Side-chain swaps in a minibinder against a DUF1687 domain protein

The target was a DUF1687 domain protein from Eurotiales, possibly one domain of a longer chain.

Target sequence: MVFRFPKSLDPITLFHSPALASSKRAHTILRQAAAVASETATEDQASDHLEHAKRQRGEFQLEVTTAPPTPDQLRNILDYVGGGVKPSDLVQGAKDAKDALELFKKDEGKFVRPVTVDWTHGKAVVGDNESEILKMVHQLDVD

Starting binder sequence: SEEEEYRRRRREFEEQAEYVEENPEDPEAEREFRRFFFRNYFRIRNPEYRREFMRMFREFMRRFRRRQ

Co-folded model of the target and the binder:
């Protein structure tokens, strides 16, 4: 058997600030979710009971960084956020996505944290809302 | 070497991109391509290689999306 792609876990990045209580909360939520996903992956029942097949997210690789995103990563994040997230929610003072990129290039400290990014599914959560973070990392595959 | 490793990742990118182009109706193929891309992208340490790899990805996705 030949895989089309190398085996890998989905990379999820937390752009973290250890100084912010909200970012510490997001970090705790994500560590707990990663631990649960790892336990669930080892207890997989799919081989014996097809009627129990679930559209559930499996294990993921959590990367926590205090580094700012690169400009291209920020472009991807801006593309990923839904209509409920304004450019100013990601980059302080930004009026639109183009302005967000320009402000960020001048001052990377304007990038808001915490931000959680699911690169594979093209989703991002700004802030520490537990239900939104858990929805992202537990996202059911509806396709 | 770092250059040899990047050349290997670049060749793999081209192979995976070809597969996605050959299976344009399969949303799973596109998702697996994104998974492959970011897995490799985060392992590239050289900044110039990382920028080039991301540029190739964004150009491919733009062209691929236009064909659909």

Every structure and every outcome described here was computed, and none was measured.

The first variant combined Q16L, Y19V and R58W and was predicted to diminish binding. In the starting binder, Gln16 and Tyr19 of helix 1 lay against the target's Phe5 and Arg4, respectively. The binder's Arg58, on helix 3, met the target's Arg75, hydrogen-bonded to Asn76 and formed a salt bridge with Asp79. The variant could not be placed reliably, so its new contacts were unknown.

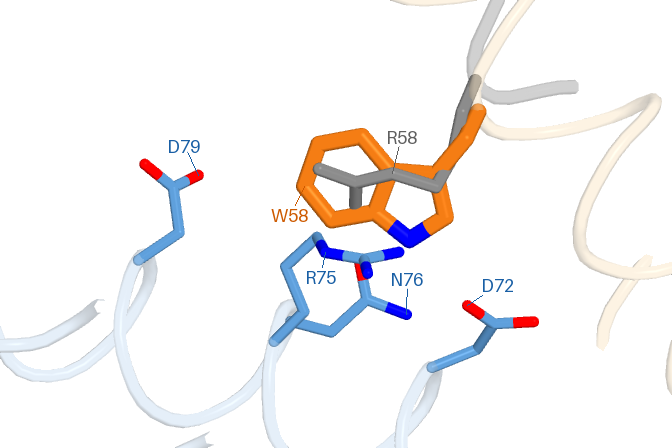
R58W near the target's Asp72, Arg75, Asn76 and Asp79, with the old side chain gray, the new one orange and target residues blue. Throughout, dashed lines are the polar contacts of just the one model drawn; the text follows the consensus of the predictions, so the two can differ.

Y41F alone was predicted to diminish binding sharply. The binder's Tyr41, on helix 2, had rested against the target's Gln73 and hydrogen-bonded to it. Phenylalanine keeps the ring but lacks the hydroxyl, so that bond may have mattered in the starting design, although the variant's placement was too uncertain to confirm this.

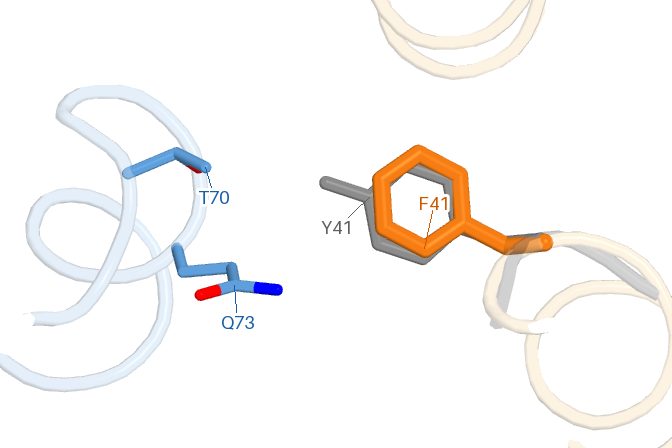
Y41F, laid onto the earlier design's pose, near the target's Thr70 and Gln73.

With Q16R, R31K and F42L, predicted binding diminished greatly. Besides changing a neighbor of the target's Phe5, these swaps removed the binder's Arg31, which touched the target's Thr120 and His121 and paired with Asp141, and the binder's Phe42, which lay on the target's Trp119. No dependable model emerged to apportion the loss.

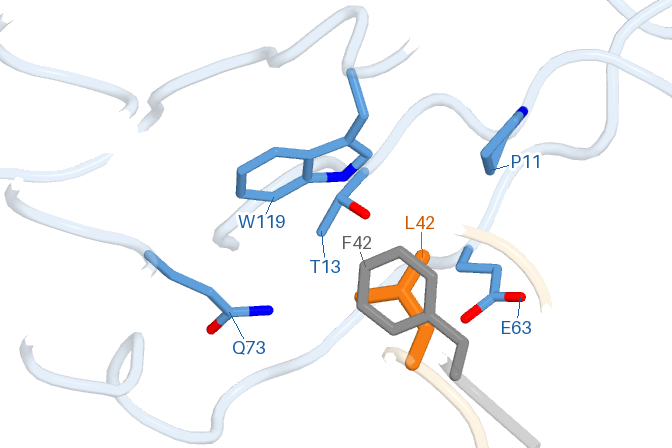
F42L near the target's Pro11, Thr13, Glu63, Gln73 and Trp119.

R31E, F36D and F42M together were also predicted to diminish binding steeply. The binder's charge was reversed near the target's Asp141, a carboxylate replaced a ring beside the target's Phe5, and a flexible chain replaced the ring on its Trp119. Any of these might have been costly, but the new arrangement was unresolved.

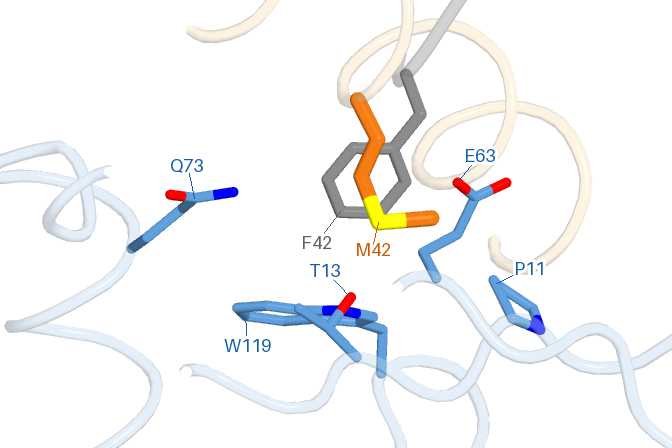
F42M near the target's Pro11, Thr13, Glu63, Gln73 and Trp119.

A large drop in predicted binding followed Q16Y, F33R and R58Q. The binder's Gln16 and Phe33 had both touched the target's Phe5, a nonpolar ring that arginine would probably suit less well than phenylalanine. Glutamine at binder position 58 could not keep the salt bridge to the target's Asp79. Without a trustworthy placement, these remained conjectures.

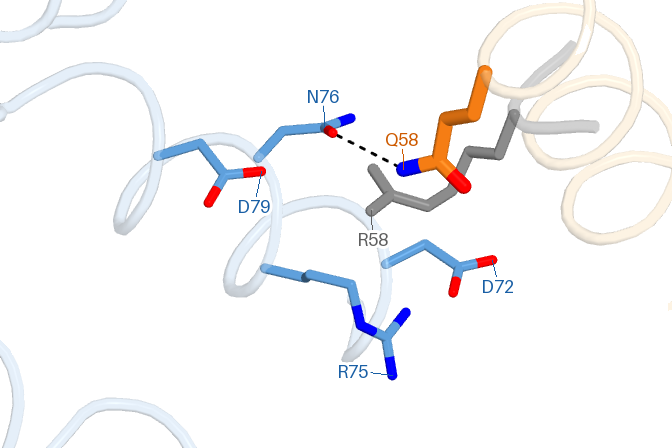
R58Q near the target's Asp72, Arg75, Asn76 and Asp79.

The pair F38Y and R50L was predicted to diminish binding. The binder's Phe38 had sat against the target's Trp119, while its Arg50 only grazed the target's Gln73. An added hydroxyl may have fitted poorly beside the tryptophan, but the variant's position was uncertain and neither swap was tried alone.

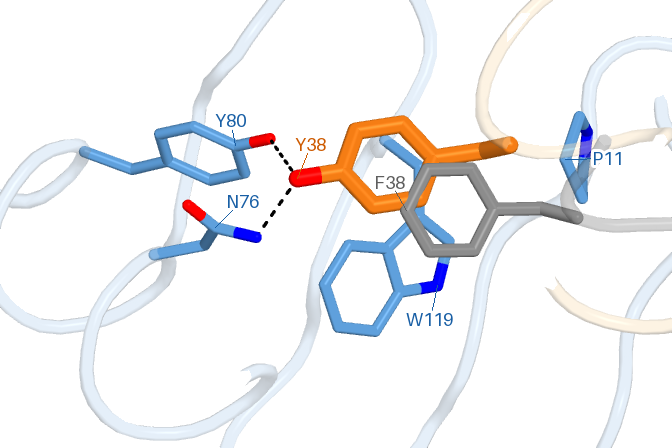
F38Y near the target's Pro11, Asn76, Tyr80 and Trp119.

Combining R39K, Y41S and F42H diminished predicted binding markedly. The binder's Arg39 had touched the target's Ser8 and hydrogen-bonded to Gln61. Lysine shortened its reach, serine removed the ring beside the target's Gln73, and histidine brought polarity toward its Trp119. No clear binding arrangement was found.

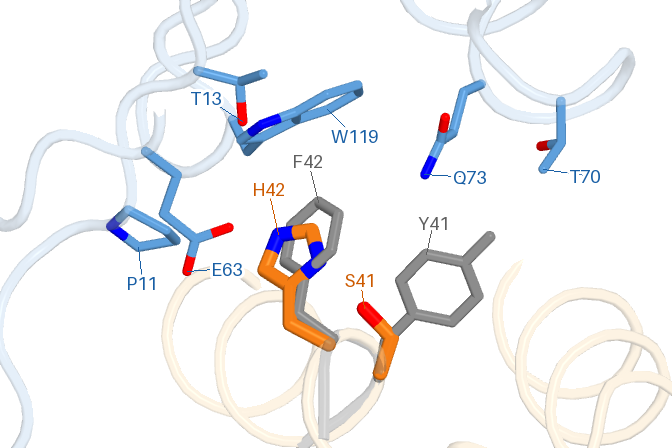
F42H and Y41S, laid onto the earlier design's pose, near the target's Pro11, Thr13, Glu63, Thr70, Gln73 and Trp119.

For E32D, F33W and R35Y, the prediction was greatly diminished binding. The binder's Glu32 and Phe33 had flanked the target's Phe5, and its Arg35 had touched the target's Thr120 and formed a salt bridge with Asp10. Losing that charge pair or crowding the ring could have been responsible, though the model was too doubtful to tell.

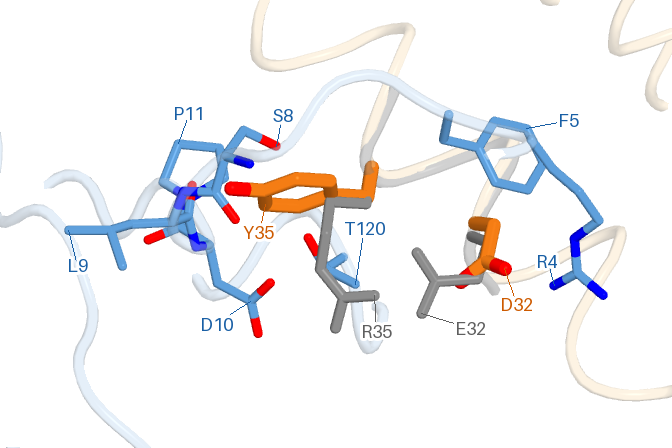
R35Y and E32D, laid onto the earlier design's pose, near the target's Arg4, Phe5, Ser8, Leu9, Asp10, Pro11 and Thr120.

Q16L with F42L was predicted to diminish binding. Leucine is a reasonable partner for the target's Phe5, but offers its Trp119 less surface than phenylalanine does. This variant also lacked a reliable placement, and the starting design remained the running best.

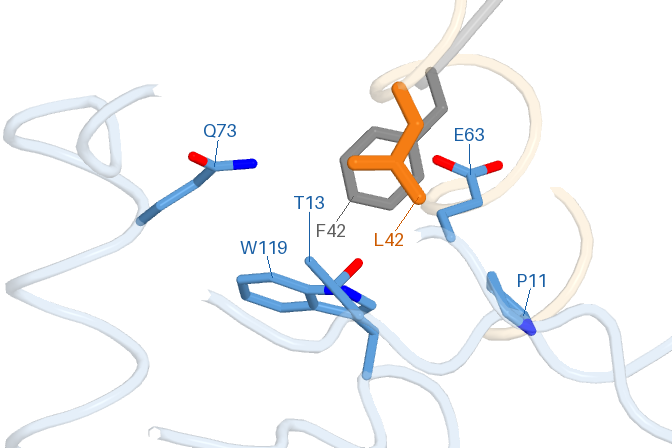
F42L near the target's Pro11, Thr13, Glu63, Gln73 and Trp119.

R51H with R58W was predicted to boost binding, and the variant became the running best. The binder's Arg51 had made no lasting contact, whereas His51 hydrogen-bonded to the target's Asp72. The binder's Trp58 gave up the salt bridge to the target's Asp79 but spread across Asp72, Arg75 and Asn76, still hydrogen-bonding to Asn76. A broad ring with a hydrogen-bond donor plausibly suited this polar helix, although the swaps shared the credit and the binder's Tyr19 lost touch with the target's Arg4. The first variant had also carried R58W, so its loss may have come from helix 1.

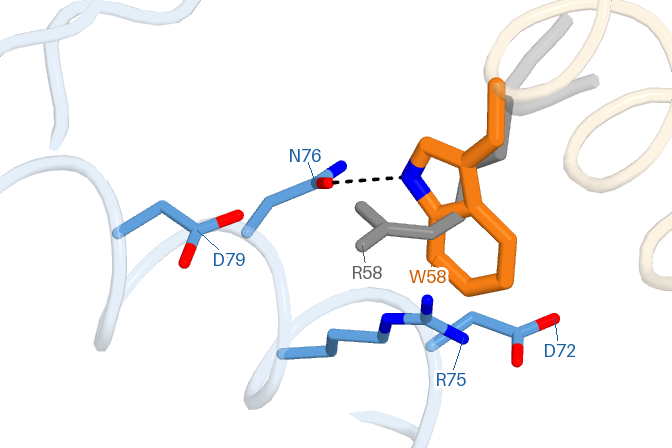
R58W near the target's Asp72, Arg75, Asn76 and Asp79.

On this new background, F42L alone diminished predicted binding. The binder's Phe42 had lain on the target's Trp119, while Leu42 merely brushed Pro11, Glu63 and Gln73. The binder's Glu15, Arg34 and Tyr41 gained contacts with the target's Phe3, Trp119 backbone and Thr70, respectively, but these apparently did not make up for the lost ring in this setting.

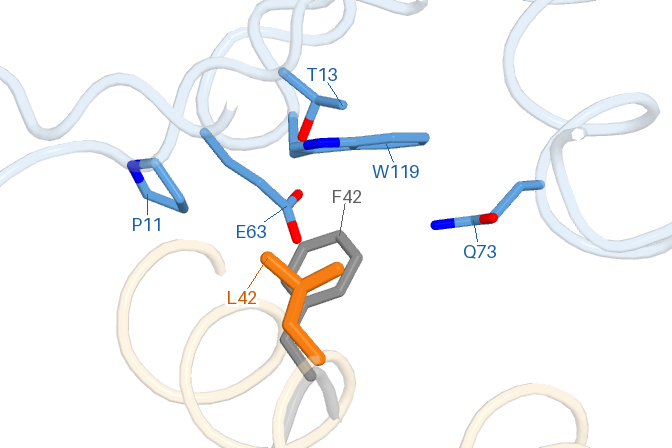
F42L near the target's Pro11, Thr13, Glu63, Gln73 and Trp119.

The single swap R31L was predicted to boost binding strongly and was carried forward. In the running best, the binder's Arg31 had leaned on the target's His121, with no salt bridge remaining. Leu31 only skimmed the target's Thr120 and His121, so the contacts did not explain the gain. Relief from the binder's dense positive charge was one possibility.

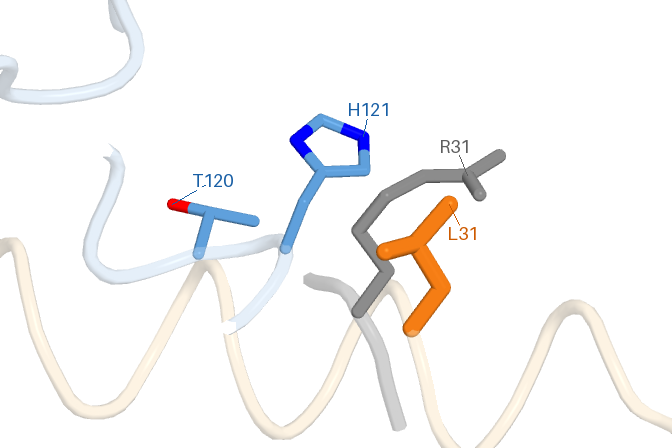
R31L near the target's Thr120 and His121.

A29I, F36W and F42L together boosted predicted binding, and all three were kept. Neither Ala29 nor Phe36 had steadily engaged the target in the running best. Now the binder's Ile29 met the target's Phe5, and its Trp36 lightly touched the target's Phe3. The binder's Leu42 retained phenylalanine's contact with the target's Pro11 but lost Trp119, while the binder's Leu31 and Arg39 settled against the target's Thr120 and Pro11, respectively. Because F42L had been unfavorable alone, the added nonpolar contact near the target's N terminus may have outweighed its cost.

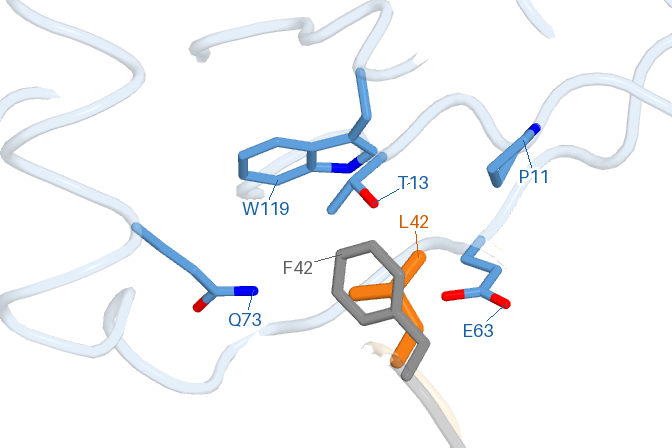
F42L near the target's Pro11, Thr13, Glu63, Gln73 and Trp119.

The variant bearing Q16L, R39T and R50A was predicted to boost binding and became the running best. The binder's Gln16 had by then been touching the target's Phe3, whereas Leu16 lay against its Phe5. The binder's Thr39 only grazed the target's Ser8, Leu9 and Pro11, where arginine had pressed on Ser8 and Pro11. Its Ala50 gave up faint contacts with the target's Thr70 and Gln73, and its Arg35 drew closer to the target's Asp10. Nonpolar packing and reduced positive charge might both have helped, though Q16L had also appeared in less favorable variants.

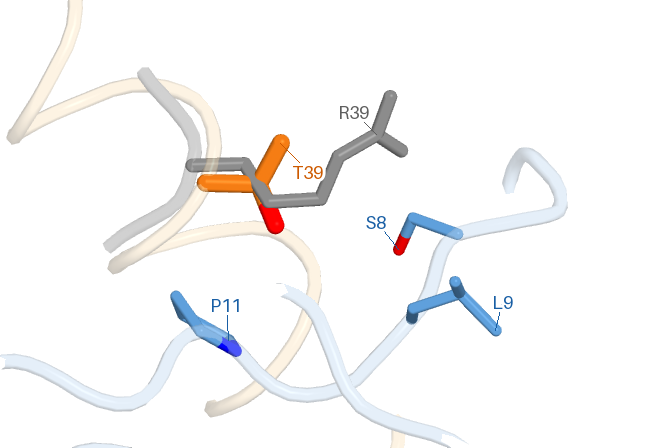
R39T near the target's Ser8, Leu9 and Pro11.

M54I left predicted binding essentially unchanged and was not kept. The binder's Ile54 touched the target's Asp72 as methionine had, suggesting that either nonpolar shape would serve. Renewed contact between the binder's Leu42 and the target's Trp119 brought no evident benefit.

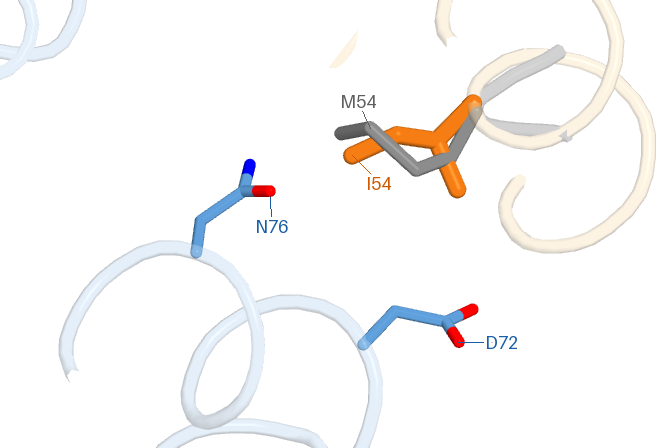
M54I near the target's Asp72 and Asn76.

Y41N made little difference to predicted binding, and tyrosine stayed. The binder's Asn41 made no persistent contact, whereas Tyr41 had rested on the target's Gln73. Its original hydrogen bond was already absent from the running best, which may explain why this swap was tolerated when Y41F had been so costly.

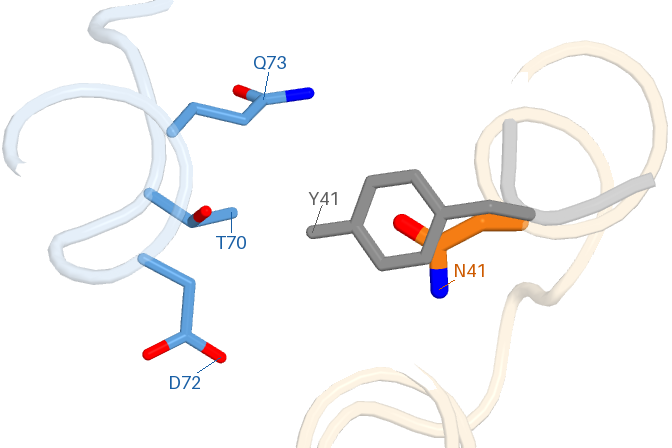
Y41N near the target's Thr70, Asp72 and Gln73.

With L31I, E32D and R34V, predicted binding stayed about level, and the running best stood. The binder's Ile31 touched the target's Thr120 and His121 more lightly than leucine had, and its Asp32 preserved the contact with the target's Phe5. The binder's Val34 still met the target's Thr120 but lost arginine's hydrogen bonds to Tyr80 and the backbone of Trp119 and Thr120. Those bonds thus seemed dispensable, unless the other swaps compensated.

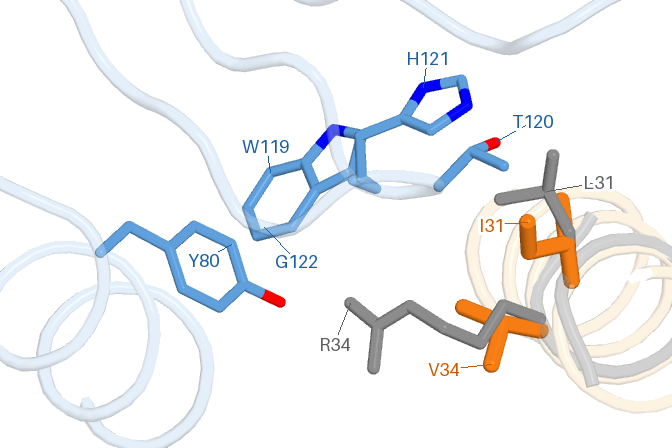
R34V and L31I near the target's Tyr80, Trp119, Thr120, His121 and Gly122.

The best design overall carried Q16L, A29I, R31L, F36W, R39T, F42L, R50A, R51H and R58W. It had a confidently modelled interface and was predicted to bind far better than the start.

Final binder sequence: SEEEEYRRRRREFEELAEYVEENPEDPEIELEFRRWFFTNYLRIRNPEYAHEFMRMFWEFMRRFRRRQ

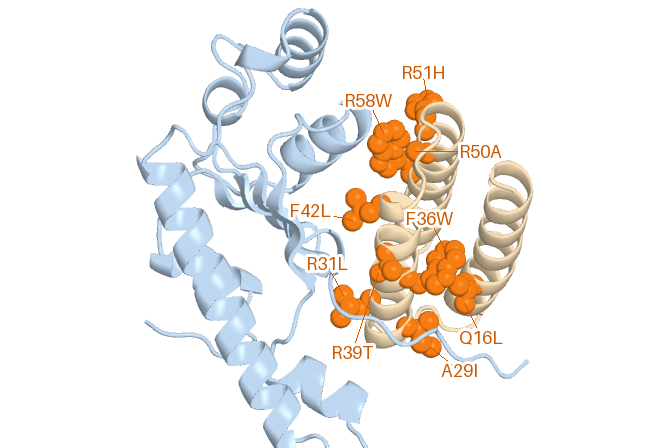
The final complex, with the target pale blue, the binder pale orange and side chains that differ from the start as orange spheres.

The predictions favored a largely nonpolar cradle for the target's N-terminal loop. The binder's Leu16, Tyr19, Ile29, Glu32 and Phe33 surrounded the target's Phe5, with the binder's Trp36 beside the target's Pro6. Along helix 2, they favored leucine over arginine at position 31, near the target's Thr120 and His121, the clearest gain from a single swap. The favored designs also kept arginine at binder position 35 for the target's Asp10 and phenylalanine at 38 for its Trp119, though neither was tested alone. Facing the target's helix from Asp72 to Asn76, the preferred combination was histidine at binder position 51, methionine or isoleucine at 54 and tryptophan at 58.

The predictions argued against replacing the binder's rings beside the target's Phe5 with charged groups, although that evidence came from combined swaps. They also cautioned against removing the hydroxyl of the binder's Tyr41 while it held a hydrogen bond, or shrinking the binder's Phe42 without adding nonpolar contact elsewhere.